Designing a minibinder for 50S ribosomal protein L7ae

The target is 50S ribosomal protein L7ae from Eubacteriales: MIYWQNKWREIVFNKIYGFLGLAAKAGQVVSGDDTCERAIRSGKAKLVIVAEDATDNTKKKFNNICMHKKVDIVFYGKKELLGKYIGKDVRSVLTITNEGFAARLRELTQSSRVENGGE

The starting design is a 70-residue minibinder: NRAFRALVDALLRFVAGDPELAALTARLRRAARRRDRREQYRVLSYLRDEVPEDEVRAIGAFLIKMLRAQ

Predicted structure:
């Protein structure tokens, strides 16, 4: 049972990073602190992803901006992997600018957590 | 166009572990190379509407928008 649960989590993690790569190839991902802030403030941001290993200042900044602008935010992944899968260097923050990709990524990142409680 | 074909190639890599999706995506790739718009729409509509994988459905919908813009 534990083996199958771990295998399922690995499959889901591969899907999330793989799908981020597809969204980036489609030109529907922007990345980096300033670029993501501009996308949020201009109304282009549909989902913000902040790396779990981003600094506390970065997490607080984007949590506050997204709350203010009513933009969905999730905390997912490692900054090295986020950058790698979108074809960039290390990236602590990504922003998805297409609603269809954002909706799917919200679902994928929610299902990767074990908790059933709302966040 | 080149962005469309590049995304189809990326989709083929994404679904490589699923033979049925890989075959559909390869069929789309061939149709795109032959500039067969009817076949491209046929495959893309199936990917958008009929396959159970929601991430593939999202890419199918996006590719249809790209194809219409050509």
């Amino acid at each position: 049972m534990i083996y199958w649960q771990n295998k399922w989590r690995e499959i889901v993690f591969n899907k999330i990073y793989g799908f981020l790569g597809l969204a980036a190839k489609a030109g529907q991902v922007v990345s980096g602190d300033d670029t993501c802030e501009r996308a949020i403030r201009s109304g282009k941001a549909k989902l913000v992803i902040v790396a779990e290993d981003a600094t506390d200042n970065t997490k607080k900044k984007f949590n506050n901006i997204c709350m203010h602008k009513k933009v969905d935010i999730v905390f997912y992944g490692k900054k090295e992997l986020l950058g790698k899968y979108i074809g960039k260097d290390v990236r602590s923050v990504l922003t998805i600018t297409n609603e269809g990709f954002a909706a799917r990524l919200r679902e994928l990142t929610q299902s990767s957590r074990v908790e059933n409680g709302g966040e | 166009n080149r962005a469309f074909r590049a995304l189809v190639d990326a989709l083929l890599r994404f679904v490589a572990g699923d033979p049925e999706l890989a075959a559909l995506t390869a069929r789309l790739r061939r149709a795109a190379r032959r500039r067969d718009r009817r076949e491209q729409y046929r495959v893309l509509s199936y990917l958008r509407d009929e396959v159970p994988e929601d991430e593939v459905r999202a890419i199918g919908a996006f590719l249809i928008k790209m194809l219409r813009a050509q």

All structures and binding effects described here are predicted by computation, not measured in a laboratory.

The first round makes the replacement A3R in the binder's helix 1, where Ala3 has no steady contact with the target. What is the expected effect on binding? It is likely improved over the start, and this variant becomes the working design. Arg3 just grazes target Lys25, Ala26 and Gly27, so its longer side chain may help by reaching a surface that alanine cannot.

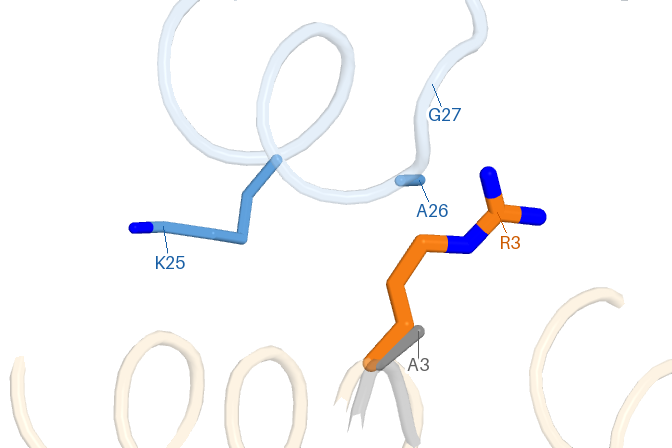
A3R beside target Lys25, Ala26 and Gly27, with the old binder laid onto the new pose, the old side chain gray, the new one orange and target residues blue. The close-ups each come from a single predicted structure, whose polar contacts are dashed; the description keeps to bonds found in a majority of the models.

Binder Phe14, in helix 1, rests against target Phe13, Lys15, Gly18, Phe19 and Leu22. Would F14L cost some binding? Yes, a great deal is predicted to be lost, and Phe14 stays. The variant cannot be placed reliably on the target. Leucine is also hydrophobic, but probably cannot cover this patch as a broad aromatic ring does.

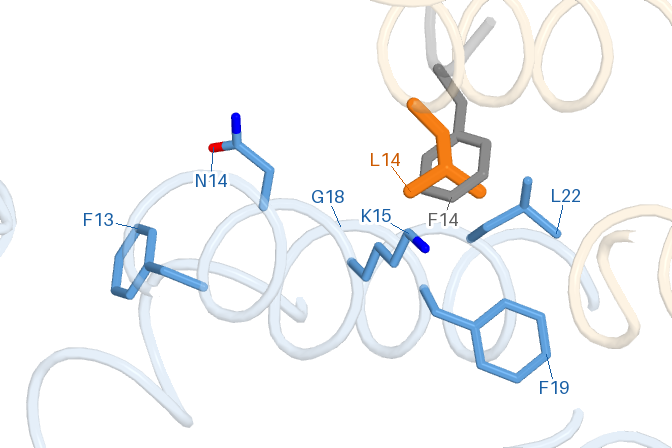
F14L with target Phe13, Asn14, Lys15, Gly18, Phe19 and Leu22.

Does A10E, at a helix 1 alanine that lightly brushes target Leu22 and Lys25, make the binder less effective? Yes, it is predicted to be less effective, so Ala10 remains. Glu10 presses against target Leu22, and holding a charge beside that hydrophobic side chain is plausibly costly.

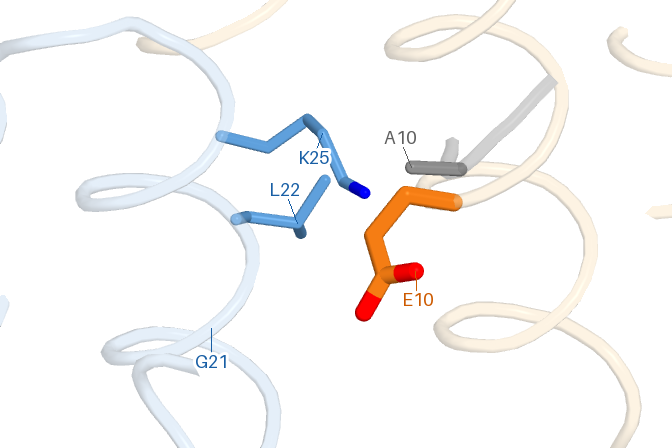
A10E with target Gly21, Leu22 and Lys25.

Gly17, in a binder loop, only skims target Arg9. With G17D, is binding tightened or loosened? Loosened, by the prediction, and glycine is kept. Asp17 finds no lasting target contact, although binder Arg3 settles against target Ala26. The contacts do not explain the loss.

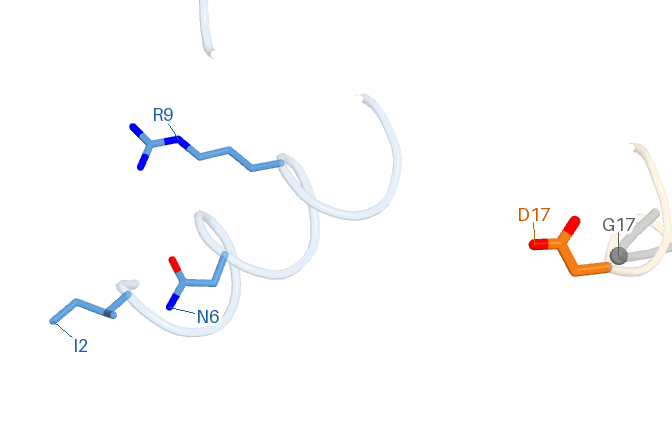
G17D with target Ile2, Asn6 and Arg9.

Is the binder improved by F14V, which replaces the ring lying against target Phe13, Lys15, Gly18, Phe19 and Leu22? It appears not; computed binding worsens sharply, and Phe14 stays. No dependable bound arrangement emerges. As with leucine, a smaller aliphatic side chain seems unable to stand in for the ring.

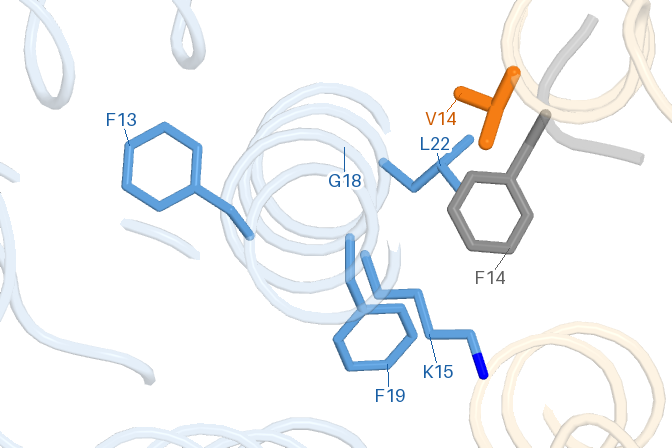
F14V with target Phe13, Lys15, Gly18, Phe19 and Leu22.

The next round combines L7V and V15A in helix 1 with G60A in helix 4. Binder Leu7 touches target Leu22, Lys25 and Ala26, while the other two have no steady target contact. How should binding compare with the working design? It is predicted to be impaired, and all three are dropped. Val7 keeps target Lys25 and Ala26 but loses Leu22, and neither new alanine engages the target. Binder Arg3 gains contact with target Ala26 and a hydrogen bond to the Lys25 backbone. The loss cannot be assigned to any one replacement.

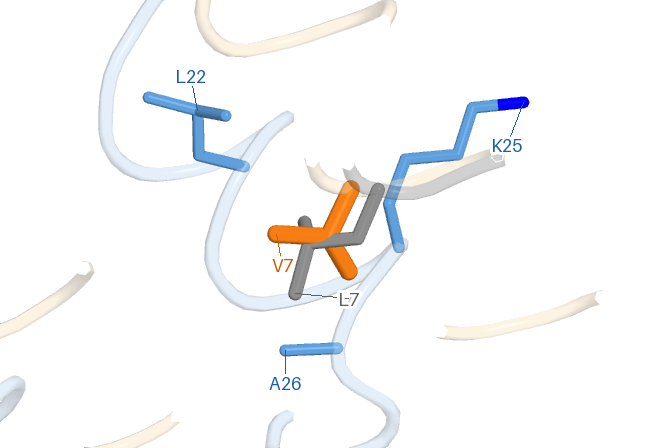
L7V with target Leu22, Lys25 and Ala26.

Would L7W, at the same leucine beside target Leu22, Lys25 and Ala26, sacrifice binding? Yes, the predicted loss is large, and the replacement is set aside. The complex cannot be modelled with confidence, perhaps because tryptophan is too bulky for the space.

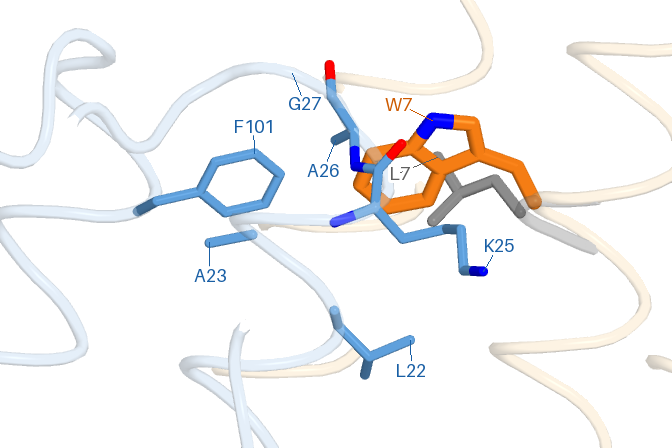
L7W, laid onto the earlier design's pose, with target Leu22, Ala23, Lys25, Ala26, Gly27 and Phe101.

Does exchanging that leucine through L7T leave the binder less effective? No, it is predicted to be far more effective, and Thr7 enters the working design. Threonine touches only target Ala26, but binder Arg3 now rests on target Ala26 and Gly27, and binder Ala10 on target Leu22. A compact residue may let helix 1 seat better, though the valine-containing variant cautions that small size is no guarantee.

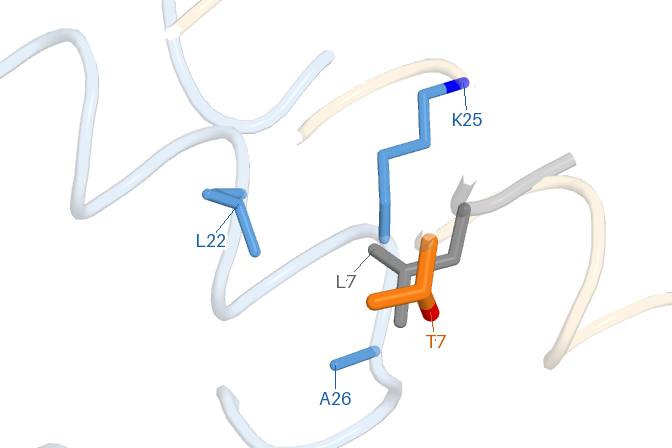
L7T with target Leu22, Lys25 and Ala26.

Glu55, in the binder's helix 4, lies against target Lys15, Phe19, Arg104 and Leu108 and forms a salt bridge with Lys15. Does E55D tighten or loosen binding? It loosens it greatly in the model, so Glu55 stays. Asp55 touches only target Phe19 and Arg104, with the salt bridge now going to Arg104. Since the charge is unchanged, shorter reach is the likely problem.

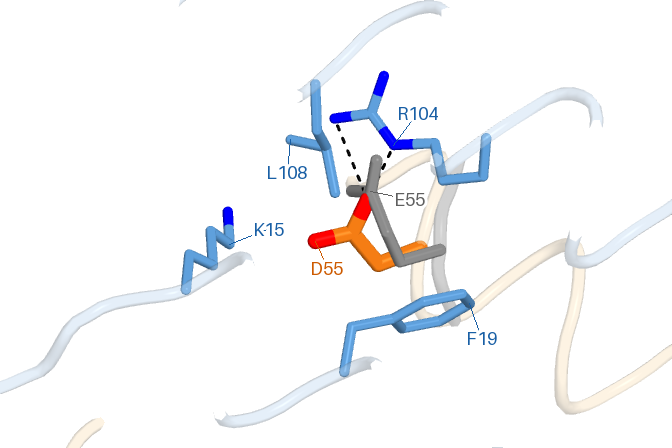
E55D with target Lys15, Phe19, Arg104 and Leu108.

Binder Ala58, also in helix 4, touches target Phe101. Is A58I an improvement? The prediction says so, and Ile58 is carried forward. It spans target Phe19, Gly100, Phe101 and Arg104, probably filling a largely hydrophobic space that alanine leaves open. Binder Thr7 also gains a hydrogen bond to the target's Lys25 backbone, while binder Glu55 parts from target Leu108.

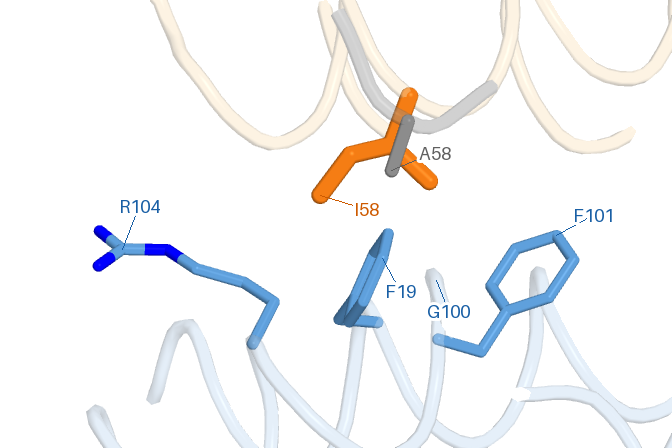
A58I with target Phe19, Gly100, Phe101 and Arg104.

Further along helix 4, binder Phe62 meets target Ala26, Gln28 and Phe101. What is expected from F62E? Binding is likely comparable, and the working design keeps Phe62. Glu62 still touches target Phe101 and forms a hydrogen bond with Gln28, which may offset losing the ring. Binder Met66 picks up target Ala26, and binder Ala10 loses target Leu22.

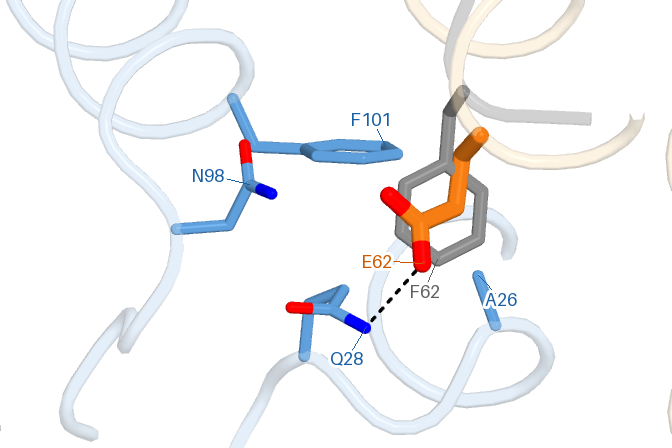
F62E with target Ala26, Gln28, Asn98 and Phe101.

Another round joins R3A, D54A and I58K. Binder Arg3 now hydrogen-bonds to the target's Lys25 backbone and touches Ala26 and Gly27. In helix 4, Asp54 forms a salt bridge with target Arg104 near the like-charged Glu107, and Ile58 covers target Phe19, Gly100, Phe101 and Arg104. Would this set cost binding? Yes, the computed loss is severe, and none is kept. No reliable complex is obtained. Putting lysine between aromatic rings and beside an arginine could be harmful, but so could either alanine replacement.

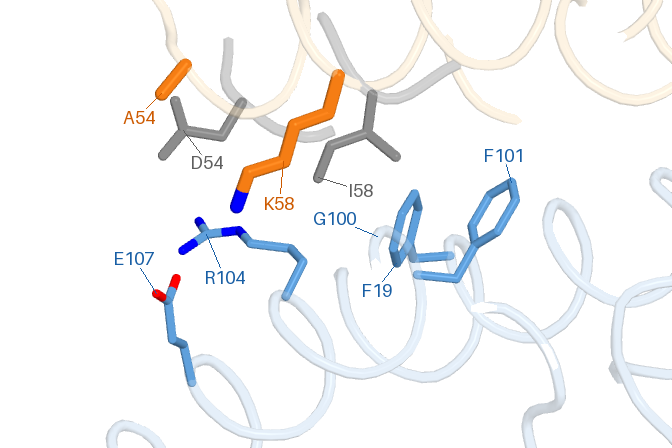
I58K and D54A, laid onto the earlier design's pose, with target Phe19, Gly100, Phe101, Arg104 and Glu107.

Does R3E alone, replacing the arginine that engages target Lys25, Ala26 and Gly27, make the binder less effective? Yes, far less by prediction, so Arg3 remains. Glu3 merely grazes target Lys25, and binder Glu55 loses its salt bridge with target Lys15. One likely reason is that glutamate's shorter, negative side chain cannot donate a hydrogen bond to a backbone carbonyl.

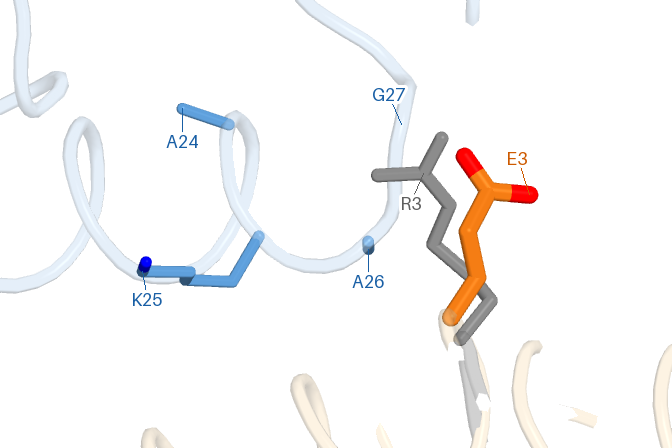
R3E with target Ala24, Lys25, Ala26 and Gly27.

Next come T7I, D54P and I59V together. Binder Thr7 touches target Ala26 and bonds to the Lys25 backbone, binder Asp54 pairs with target Arg104, and Ile59 in helix 4 contacts target Phe19, Leu22 and Phe101. Is binding tightened or loosened? Tightened, according to the model, and all three join the working design. Ile7 lies against target Lys25 and Ala26, Pro54 against Arg104, and Val59 against Phe101 alone, while binder Arg3 loses target Gly27. Added hydrophobic contact at position 7 or relief from repulsion by target Glu107 might outweigh the lost interactions, but these effects are not separated.

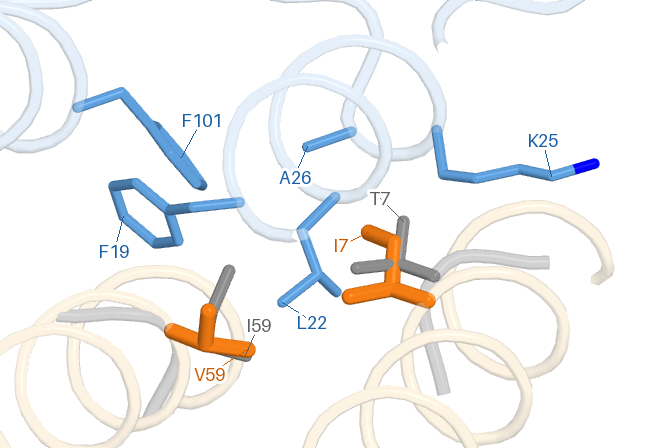
I59V and T7I with target Phe19, Leu22, Lys25, Ala26 and Phe101.

Binder Glu55 now touches target Lys15, Phe19 and Arg104, with a salt bridge to Arg104. Does E55D improve the binder in this setting? It appears not; predicted binding worsens, and Glu55 is retained. Asp55 forms salt bridges with both target Lys15 and Arg104 and rests on Phe19 and Arg104, yet neither it nor binder Phe14 packs against Lys15 any longer. Close fit seems to matter beyond charge pairing.

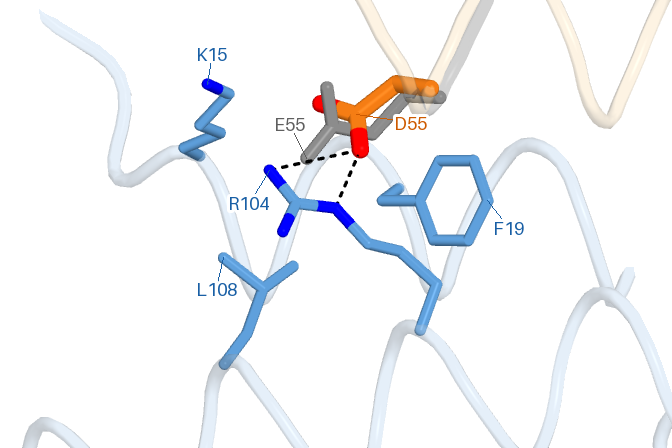
E55D with target Lys15, Phe19, Arg104 and Leu108.

Binder Ile7 sits on target Lys25 and Ala26, Pro54 on target Arg104, and Glu55 on target Lys15, Phe19 and Arg104. What is expected when I7Y, P54D and E55Y are combined? Binding is likely much impaired, and the set is discarded. The variant has no trustworthy placement. Crowding at position 7 and loss of the acid at 55 are both plausible causes, though neither is isolated.

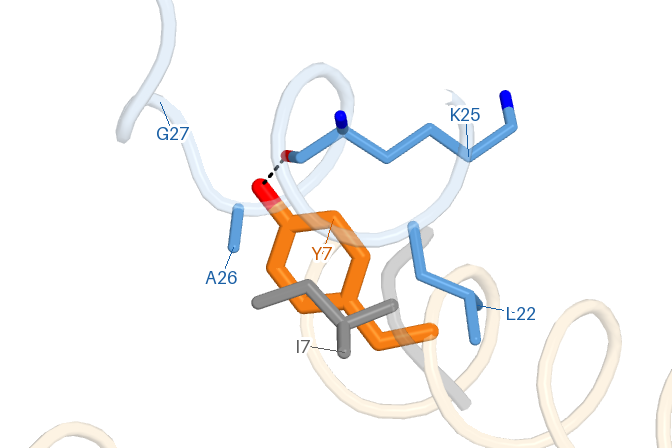
I7Y with target Leu22, Lys25, Ala26 and Gly27.

Would F62V, replacing the ring against target Ala26, Gln28 and Phe101, give up some binding? Yes, binding is predicted to fall, so Phe62 stays. Val62 scarcely reaches target Ala26 and Phe101, and binder Ala10 loses target Lys25. Because glutamate was tolerated here, reach probably matters more than aromatic character.

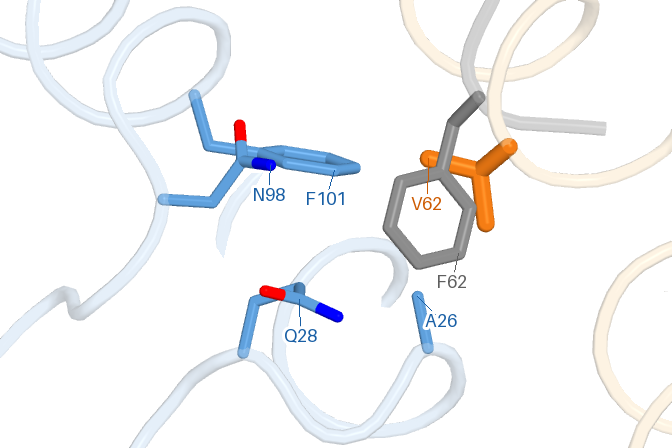
F62V with target Ala26, Gln28, Asn98 and Phe101.

Does I7R, at the isoleucine resting on target Lys25 and Ala26, render the binder less effective? Yes, it is computed to be much less effective, and Ile7 is kept. Arg7 touches both residues and hydrogen-bonds to their backbones, so the contacts alone do not explain the result. Its bulk, or its charge beside target Lys25, may be responsible.

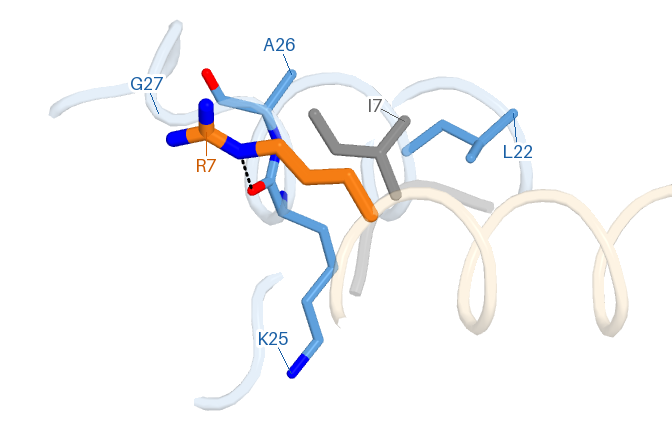
I7R with target Leu22, Lys25, Ala26 and Gly27.

The best design of the series, predicted to bind far better than the start, carries A3R, L7I, D54P, A58I and I59V: NRRFRAIVDALLRFVAGDPELAALTARLRRAARRRDRREQYRVLSYLRDEVPEPEVRIVGAFLIKMLRAQ

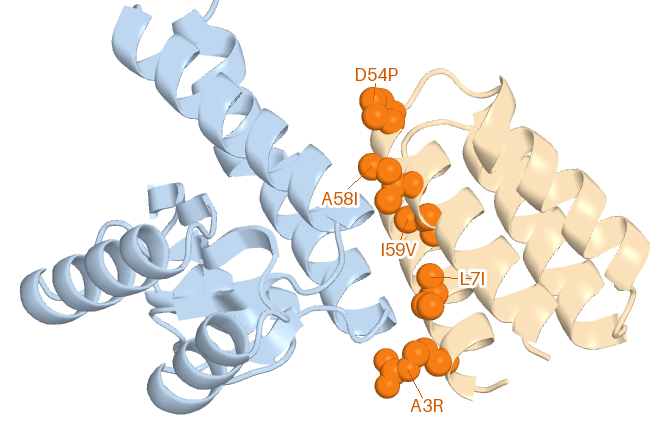
The final complex, with the target pale blue, the binder pale orange and side chains that differ from the start as orange spheres.

What, then, does this target want from a binder? In helix 1, the predictions favor phenylalanine at 14 over the patch around target Phe19 and Leu22, arginine at 3 reaching target Ala26, and a small alanine at 10. Position 7, beside target Lys25 and Ala26, does well with threonine, or with isoleucine in the company of Pro54 and Val59. In helix 4, they favor glutamate at 55 between target Lys15 and Arg104, hydrophobic isoleucine at 58 against target Phe19 and Phe101, and a side chain at 62 long enough to reach target Gln28 and Phe101. They argue against smaller aliphatic residues at 14, tryptophan or arginine at 7, acids at 3, 10 and 17, and shortening to aspartate at 55 or valine at 62.